Fitting a nanobody to a lamin tail domain

The binder in this study, a nanobody, covers a patch of beta strands and adjoining loops on the LTD domain of human lamin tail domain-containing protein 1. The strands offer nonpolar isoleucine and tryptophan side chains, while the loops present glycine, asparagine and glutamine. All structures and outcomes here are computed predictions, and none comes from an experiment.

Target sequence: EVGQFTSSSLGDVEIAEVNVKGLFVKLINSSLDKEMAIGDHILQQNVNGQTISLYRFLPNIVMQANSTVTVWAAASEAKHQPPSDFLWKEQDKFRASPDCITILCKPNGQAIAWYTPIH

Starting nanobody: QVQLQESGGGLVQAGGSLRLSCAASGRTSSLNAMGWYRQAPGKEREFVATIFRSGIIDYADSVKGRFTISRDNAKNTVYLQMNSLKPEDTAVYYCAASNFPFPLPPRLLARLMAYWGQGTQVTVSS

Computed backbone of the complex, before any changes:
């Protein structure tokens, strides 16, 4: 069976997609009325137990209720346009392969959302 | 960079006990979690128990009350005391370790285990 991904979370913010070409990671805040502070949160990717990339949001970033945030890899050539679009110039592409786990963590490192292969 | 070595497996009759050990060597200062997984022939590897440096412990429901995990931080060694063994406990038991810095739910942690031992066979005869 060809690998697909599932999104899991402890709260309202989820990883909605890791683009299959590695151009972006999209977060969604599914709360209808609660904003979520994501400043200093960490978006990381892991392959076979090893962290292979780590992006830290700048301080004081807030996701509005019922909104999305996209972190764009450098290869996307997207523009950096907070609060909805963040360009990560240091990372050419995200890993989108079936062996990769993408994790959103609080500033202290606690995982709050993850995007994992179904199998 | 980290090597895990299991010991203590073997053959035991149902109702018996075994104690597994797993010694970690190498750059062990970053290890936050160590634990045990098992795999029976023809089945997927399953979670047994984990212990974090903080002392937080998780068990699979199937072993809770019968198995006890413990950790000697000075020796970087984790132990699994297995009591009241059943034939269903027959499997290869693997030690695993993670350097992820915080406790994780068991299903996520399993995917983030960076280091694995070679496994030790436990066989419980009826």
């Amino acid at each position: 069976e060809v690998g697909q991904f599932t999104s899991s979370s402890l709260g309202d913010v989820e990883i909605a997609e890791v683009n299959v070409k590695g151009l972006f990671v999209k977060l969604i805040n599914s709360s209808l009325d609660k904003e979520m502070a994501i400043g200093d949160h960490i978006l990381q990717q892991n392959v076979n137990g090893q962290t292979i990339s780590l992006y830290r949001f700048l301080p004081n970033i807030v996701m509005q209720a019922n909104s999305t945030v996209t972190v764009w890899a450098a290869a996307s050539e997207a523009k950096h346009q907070p609060p909805s679009d963040f360009l990560w110039k240091e990372q050419d592409k995200f890993r989108a392969s079936p062996d990769c786990i993408t994790i959103l963590c609080k500033p202290n490192g606690q995982a709050i959302a993850w995007y994992t292969p179904i199998h | 960079q980290v090597q895990l070595q299991e010991s203590g497996g073997g053959l035991v009759q149902a109702g018996g006990s075994l104690r597994l050990s797993c010694a970690a060597s190498g750059r062990t200062s970053s290890l936050n979690a160590m634990g045990w997984y098992r795999q029976a022939p023809g089945k997927e590897r399953e979670f047994v128990a984990t212990i974090f440096r903080s002392g937080i412990i998780d068990y699979a429901d199937s072993v809770k009350g019968r198995f006890t995990i413990s950790r000697d931080n000075a020796k970087n060694t984790v132990y699994l005391q297995m009591n009241s063994l059943k034939p269903e406990d027959t499997a290869v038991y693997y030690c695993a370790a993670s350097n992820f810095p915080f406790p994780l739910p068991p299903r996520l942690l399993a995917r983030l285990m960076a280091y694995w031992g070679q496994g030790t066979q436990v066989t419980v005869s009826s």

Residues are numbered sequentially along each chain, without an antibody scheme. The starting nanobody meets the target through CDR3, its third variable loop. Each mutant is made from the best design so far, the incumbent, and compared with it.

The first mutant changes binder Phe100 to Tyr, Phe102 to Gln and Leu112 to Ser. Phe100 grazes the target near Ile103, Phe102 rests on the target's Asn108 to Gln110 loop, and Leu112 lies against target Asn46 and Ile103. The set is predicted to be severely damaging. No reliable pose emerges, plausibly because two nonpolar contacts turn polar at once.

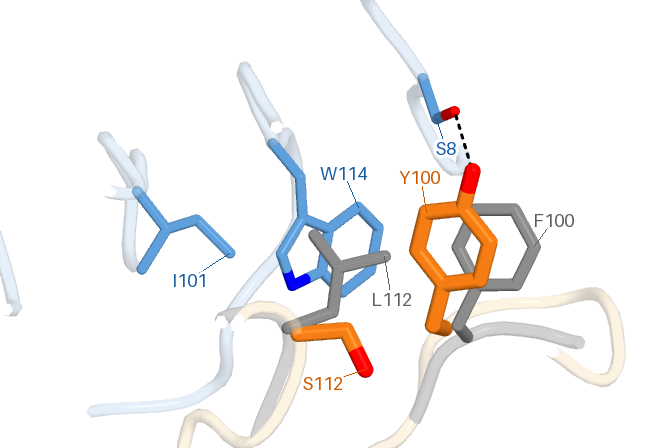
Phe100 to Tyr and Leu112 to Ser are overlaid, old side chains gray and new orange, with target Ser8, Ile101 and Trp114 in blue. The close-ups each come from a single predicted structure, whose polar contacts are dashed; only those that persist from model to model count as bonds in the text.

Next come Pro105 to Trp, Leu108 to Arg and Ala114 to Tyr. The proline and leucine lean on target Trp114, and the alanine on target Gly49. These swaps are expected to hurt badly. The nanobody cannot be placed with confidence, and three larger side chains may crowd the interface.

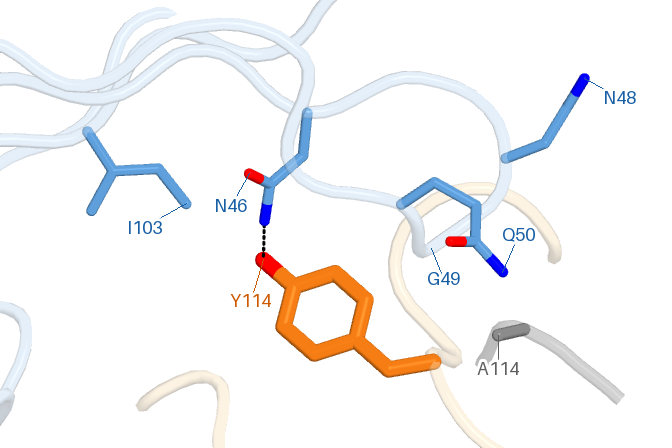
Ala114 to Tyr is shown with target Asn48, Gly49 and Gln50.

The third mutant takes Asn32 to Leu, Phe100 to Arg and Phe102 to Asp. Asn32, in CDR1, has no steady partner, while both rings reach target Gly109. The prediction is heavy damage. The pose is uncertain, perhaps because two charges cannot replace the rings' packing in this loop.

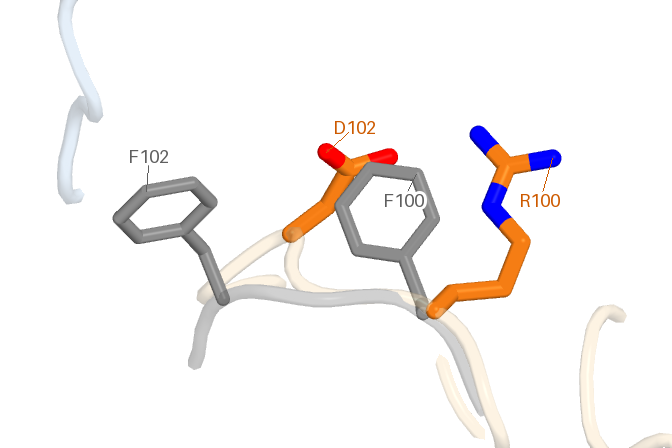
Phe100 to Arg and Phe102 to Asp are seen in an overlay.

Phe100 to Arg and Phe102 to Asp recur with Arg107 to Ser, a position without lasting target contact. This combination is also expected to hurt greatly. Again no dependable pose forms, which casts suspicion on the shared pair.

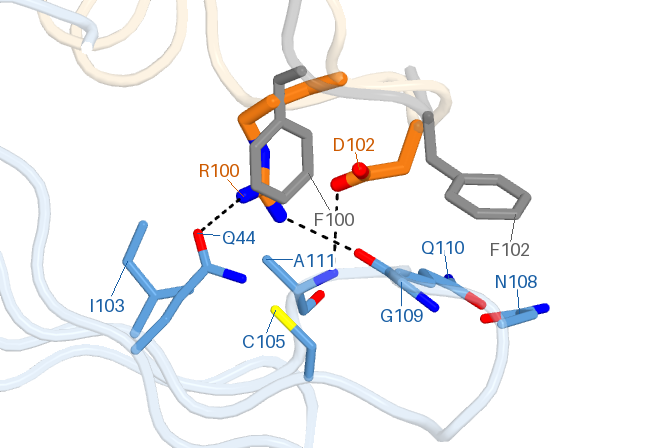
Phe100 to Arg and Phe102 to Asp appear with target Ile103, Gly109 and Gln110.

The fifth mutant joins Phe102 to Asp with Leu109 to Met and Ala114 to Gly. Leu109 has no regular partner, whereas the other two touch separate target loops. It is predicted to be very damaging. Its placement is unresolved, possibly because packing is trimmed at both loops.

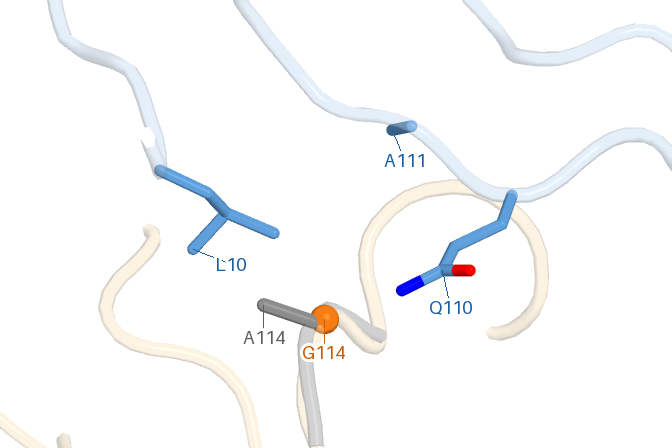
Ala114 to Gly is overlaid beside target Leu10, Gln110 and Ala111.

Another mutant combines Met34 to Val, Phe102 to Asp and Leu108 to Ile. Met34 makes no steady contact, Phe102 covers target Gly109, and Leu108 meets target Trp114. Severe damage is predicted. Without a trustworthy pose, contacts cannot show which swap is responsible.

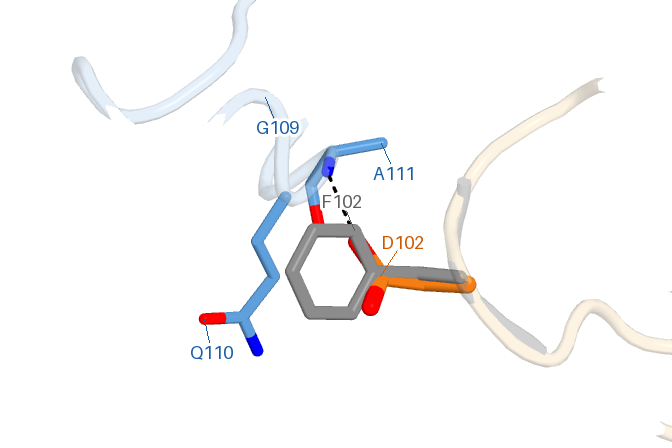
Phe102 to Asp is overlaid near target Gly109, Gln110 and Ala111.

The seventh mutant carries Phe100 to Tyr, Leu108 to Trp and Met113 to Ser. Of these, only Leu108 sits firmly on the target, at Trp114. The trio is expected to hurt a great deal. No clear pose results, and the bulk of the new tryptophan is one possible cause.

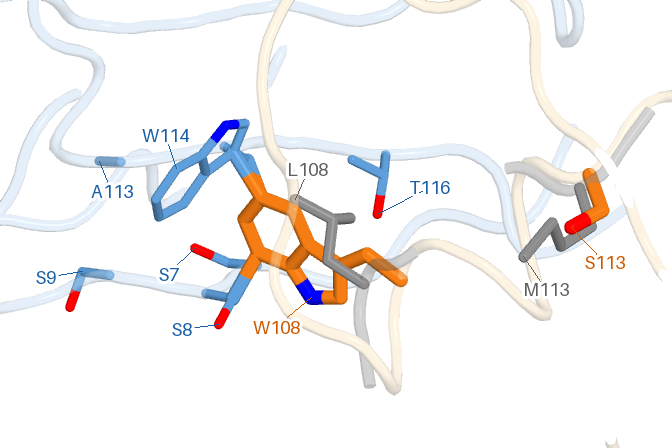
Leu108 to Trp and Met113 to Ser are overlaid with target Ser8, Trp114 and Thr116.

The eighth mutant changes Asn99 to Thr, Phe100 to Val and Pro103 to Gly. Asn99 brushes target Gly49, Phe100 skims the strands, and Pro103 has no steady contact. This set is predicted to be advantageous, and the mutant becomes the incumbent.

In a shifted pose, Thr99 hydrogen bonds to target Gly49 and Thr51, Val100 meets target Asn46, and Gly103 grazes target Trp114. Binder Pro101 settles on target Ile103 and Cys105, and Phe102 gains a backbone hydrogen bond to target Ala111, although binder Arg111 loses its contacts around target Thr116. A slimmer, more flexible loop may bring its backbone closer, but no single swap can be credited.

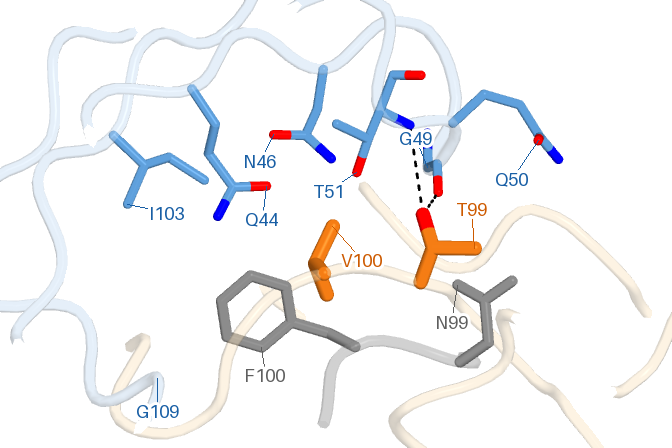
Asn99 to Thr and Phe100 to Val are drawn with target Asn46, Gly49 and Thr51.

On this background come Val100 to Tyr, Phe102 to Asn and Tyr115 to Asn. The old residues touch target Asn46, the Gly109 loop and Gln50, respectively. The result is predicted to be strongly damaging. No pose is convincing; tyrosine may overfill the valine's site while two aromatic contacts disappear.

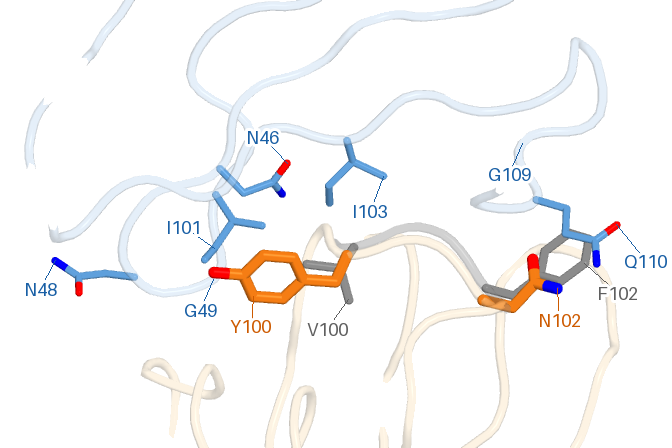
Val100 to Tyr and Phe102 to Asn appear with target Asn46, Ile103 and Gly109.

The tenth mutant takes Pro101 to Gly, Phe102 to Asp and Ala114 to Gly. Pro101 lies on target Gln44, Ile103, Cys105 and Ala111, Phe102 on the Gly109 loop, and Ala114 on Gly49. The swaps are expected to help, and all are carried forward.

The pose shifts again. Gly101, Asp102 and Gly114 form backbone hydrogen bonds with target Gly109, Ala111 and Gly49, respectively. Gly114 also bonds to target Gln50, which loses its bond to binder Tyr115. Binder Leu108 gains packing against target Ile101, and Leu112 against Asn46 and Ile103. Asp102, previously seen only in damaging sets, may be acceptable once a glycine-rich loop can hold on through its backbone.

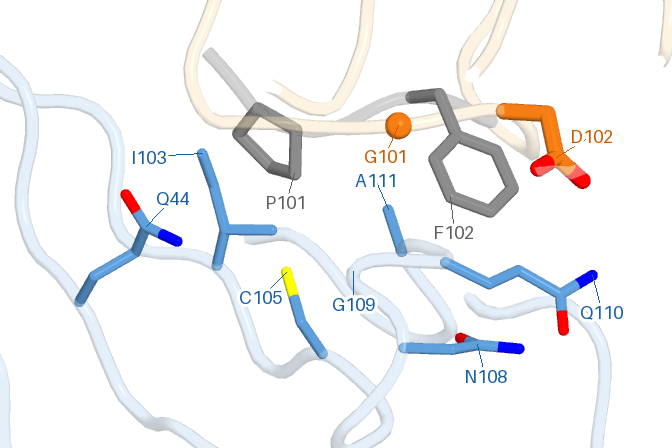
Pro101 to Gly and Phe102 to Asp are shown with target Cys105, Gly109 and Ala111.

Arg53 to Trp, Leu108 to Ile and Ala110 to Arg follow. Arg53, in CDR2, just reaches target Asn108, Leu108 contacts target Ile101, Trp114 and Thr116, and Ala110 has no steady partner. The set is predicted to be tolerated without gain, so the incumbent stays. Ile108 keeps only Thr116, and neither Trp53 nor Arg110 engages the target. Binder Tyr115 regains target Gln50 while Gly114 loses its bond to Gly49, changes that may cancel.

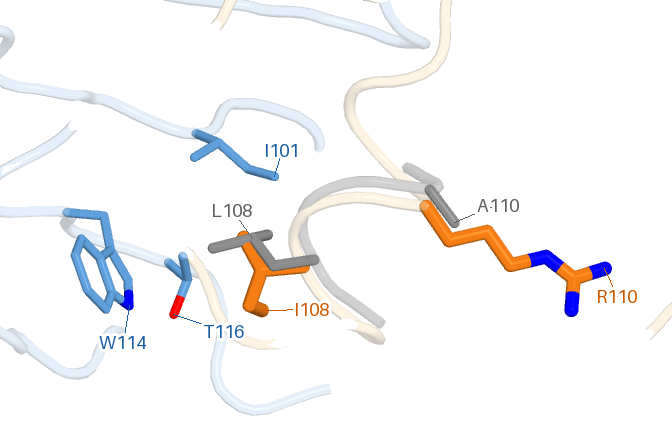
Leu108 to Ile and Ala110 to Arg are drawn with target Ile101, Trp114 and Thr116.

The twelfth mutant combines Leu31 to Ile, Asn32 to Leu and Leu108 to Ile. Leu31 lacks a stable contact, Asn32 now brushes target Asn108 and Gly109, and Leu108 lies on the strands. It is predicted to be advantageous and replaces the incumbent. Leu32 rests against target Gly109, Ile108 against Thr116, and Ile31 remains free, while hydrogen bonds from Thr99 to target Thr51 and from Gly114 to Gly49 are lost. Since Ile108 also appears in the preceding neutral set, the CDR1 pair is the likelier source of the gain, perhaps because leucine covers the exposed glycine backbone.

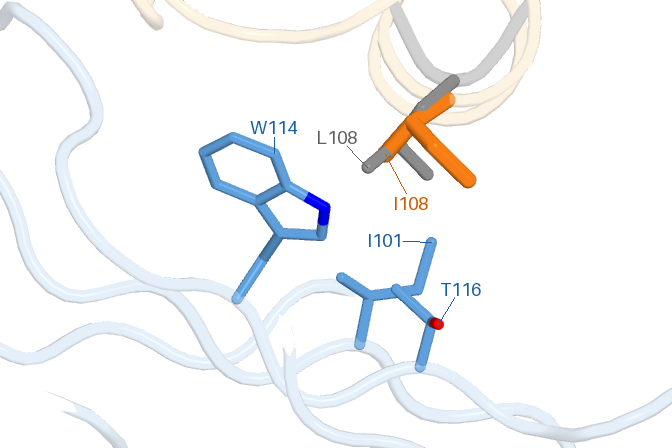
Leu108 to Ile is shown with target Ile101, Trp114 and Thr116.

Next are Gly101 to Ser, Asp102 to Gln and Met113 to His. Gly101 hydrogen bonds to target Gly109, Asp102 to Gln110 and Ala111, and Met113 grazes Gly49. These are expected to hurt sharply. No reliable pose remains, perhaps because larger residues disturb the backbone pairing.

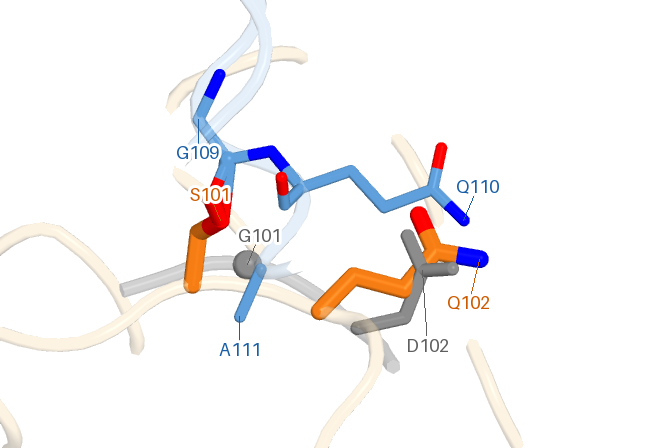
Gly101 to Ser and Asp102 to Gln appear with target Gly109, Gln110 and Ala111.

The fourteenth mutant changes Val100 to Tyr, Asp102 to Met and Met113 to Asn. Val100 now lightly touches the area around target Ile103, Asp102 holds Gln110 and Ala111, and Met113 skims Gly49. Major damage is predicted. The pose is unsettled, possibly through crowding at position 100 and loss of the aspartate's hydrogen bond.

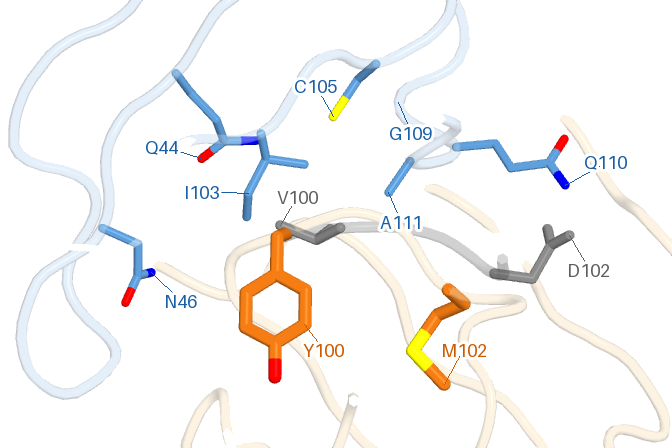
Val100 to Tyr and Asp102 to Met are drawn with target Ile103, Gln110 and Ala111.

The best design is therefore the twelfth mutant, which also inherits the swaps of the eighth and tenth. It is predicted to be far better than the start, with a confidently modelled interface.

Final nanobody: QVQLQESGGGLVQAGGSLRLSCAASGRTSSILAMGWYRQAPGKEREFVATIFRSGIIDYADSVKGRFTISRDNAKNTVYLQMNSLKPEDTAVYYCAASTVGDGLPPRILARLMGYWGQGTQVTVSS

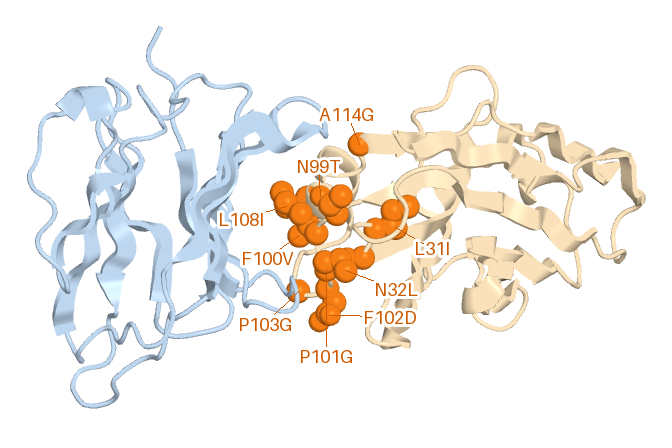
The final complex shows the target in pale blue and the binder in pale orange, with side chains that differ from the start as orange spheres.

For this target, the predictions favor backbone pairing beside nonpolar packing. Binder Gly101 and Asp102 pair with target Gly109 and Ala111, with the short acidic side chain bonding to Gln110, while the backbones of binder Arg111 and Gly114 engage target Gly49 and Gln50. Medium-sized nonpolar residues supply most of the packing: Leu104 and Pro105 on target Trp114, Ile108 on Thr116, Leu112 on Asn46, Ile101 and Ile103, and Leu32 on Gly109.

The predictions disfavor sets that put Tyr or Arg at binder position 100, put Trp or Arg at 108, or make Met113 polar, although none of these swaps is tested alone. They support giving up Phe102 only for aspartate, and only with small, flexible neighbors in the loop.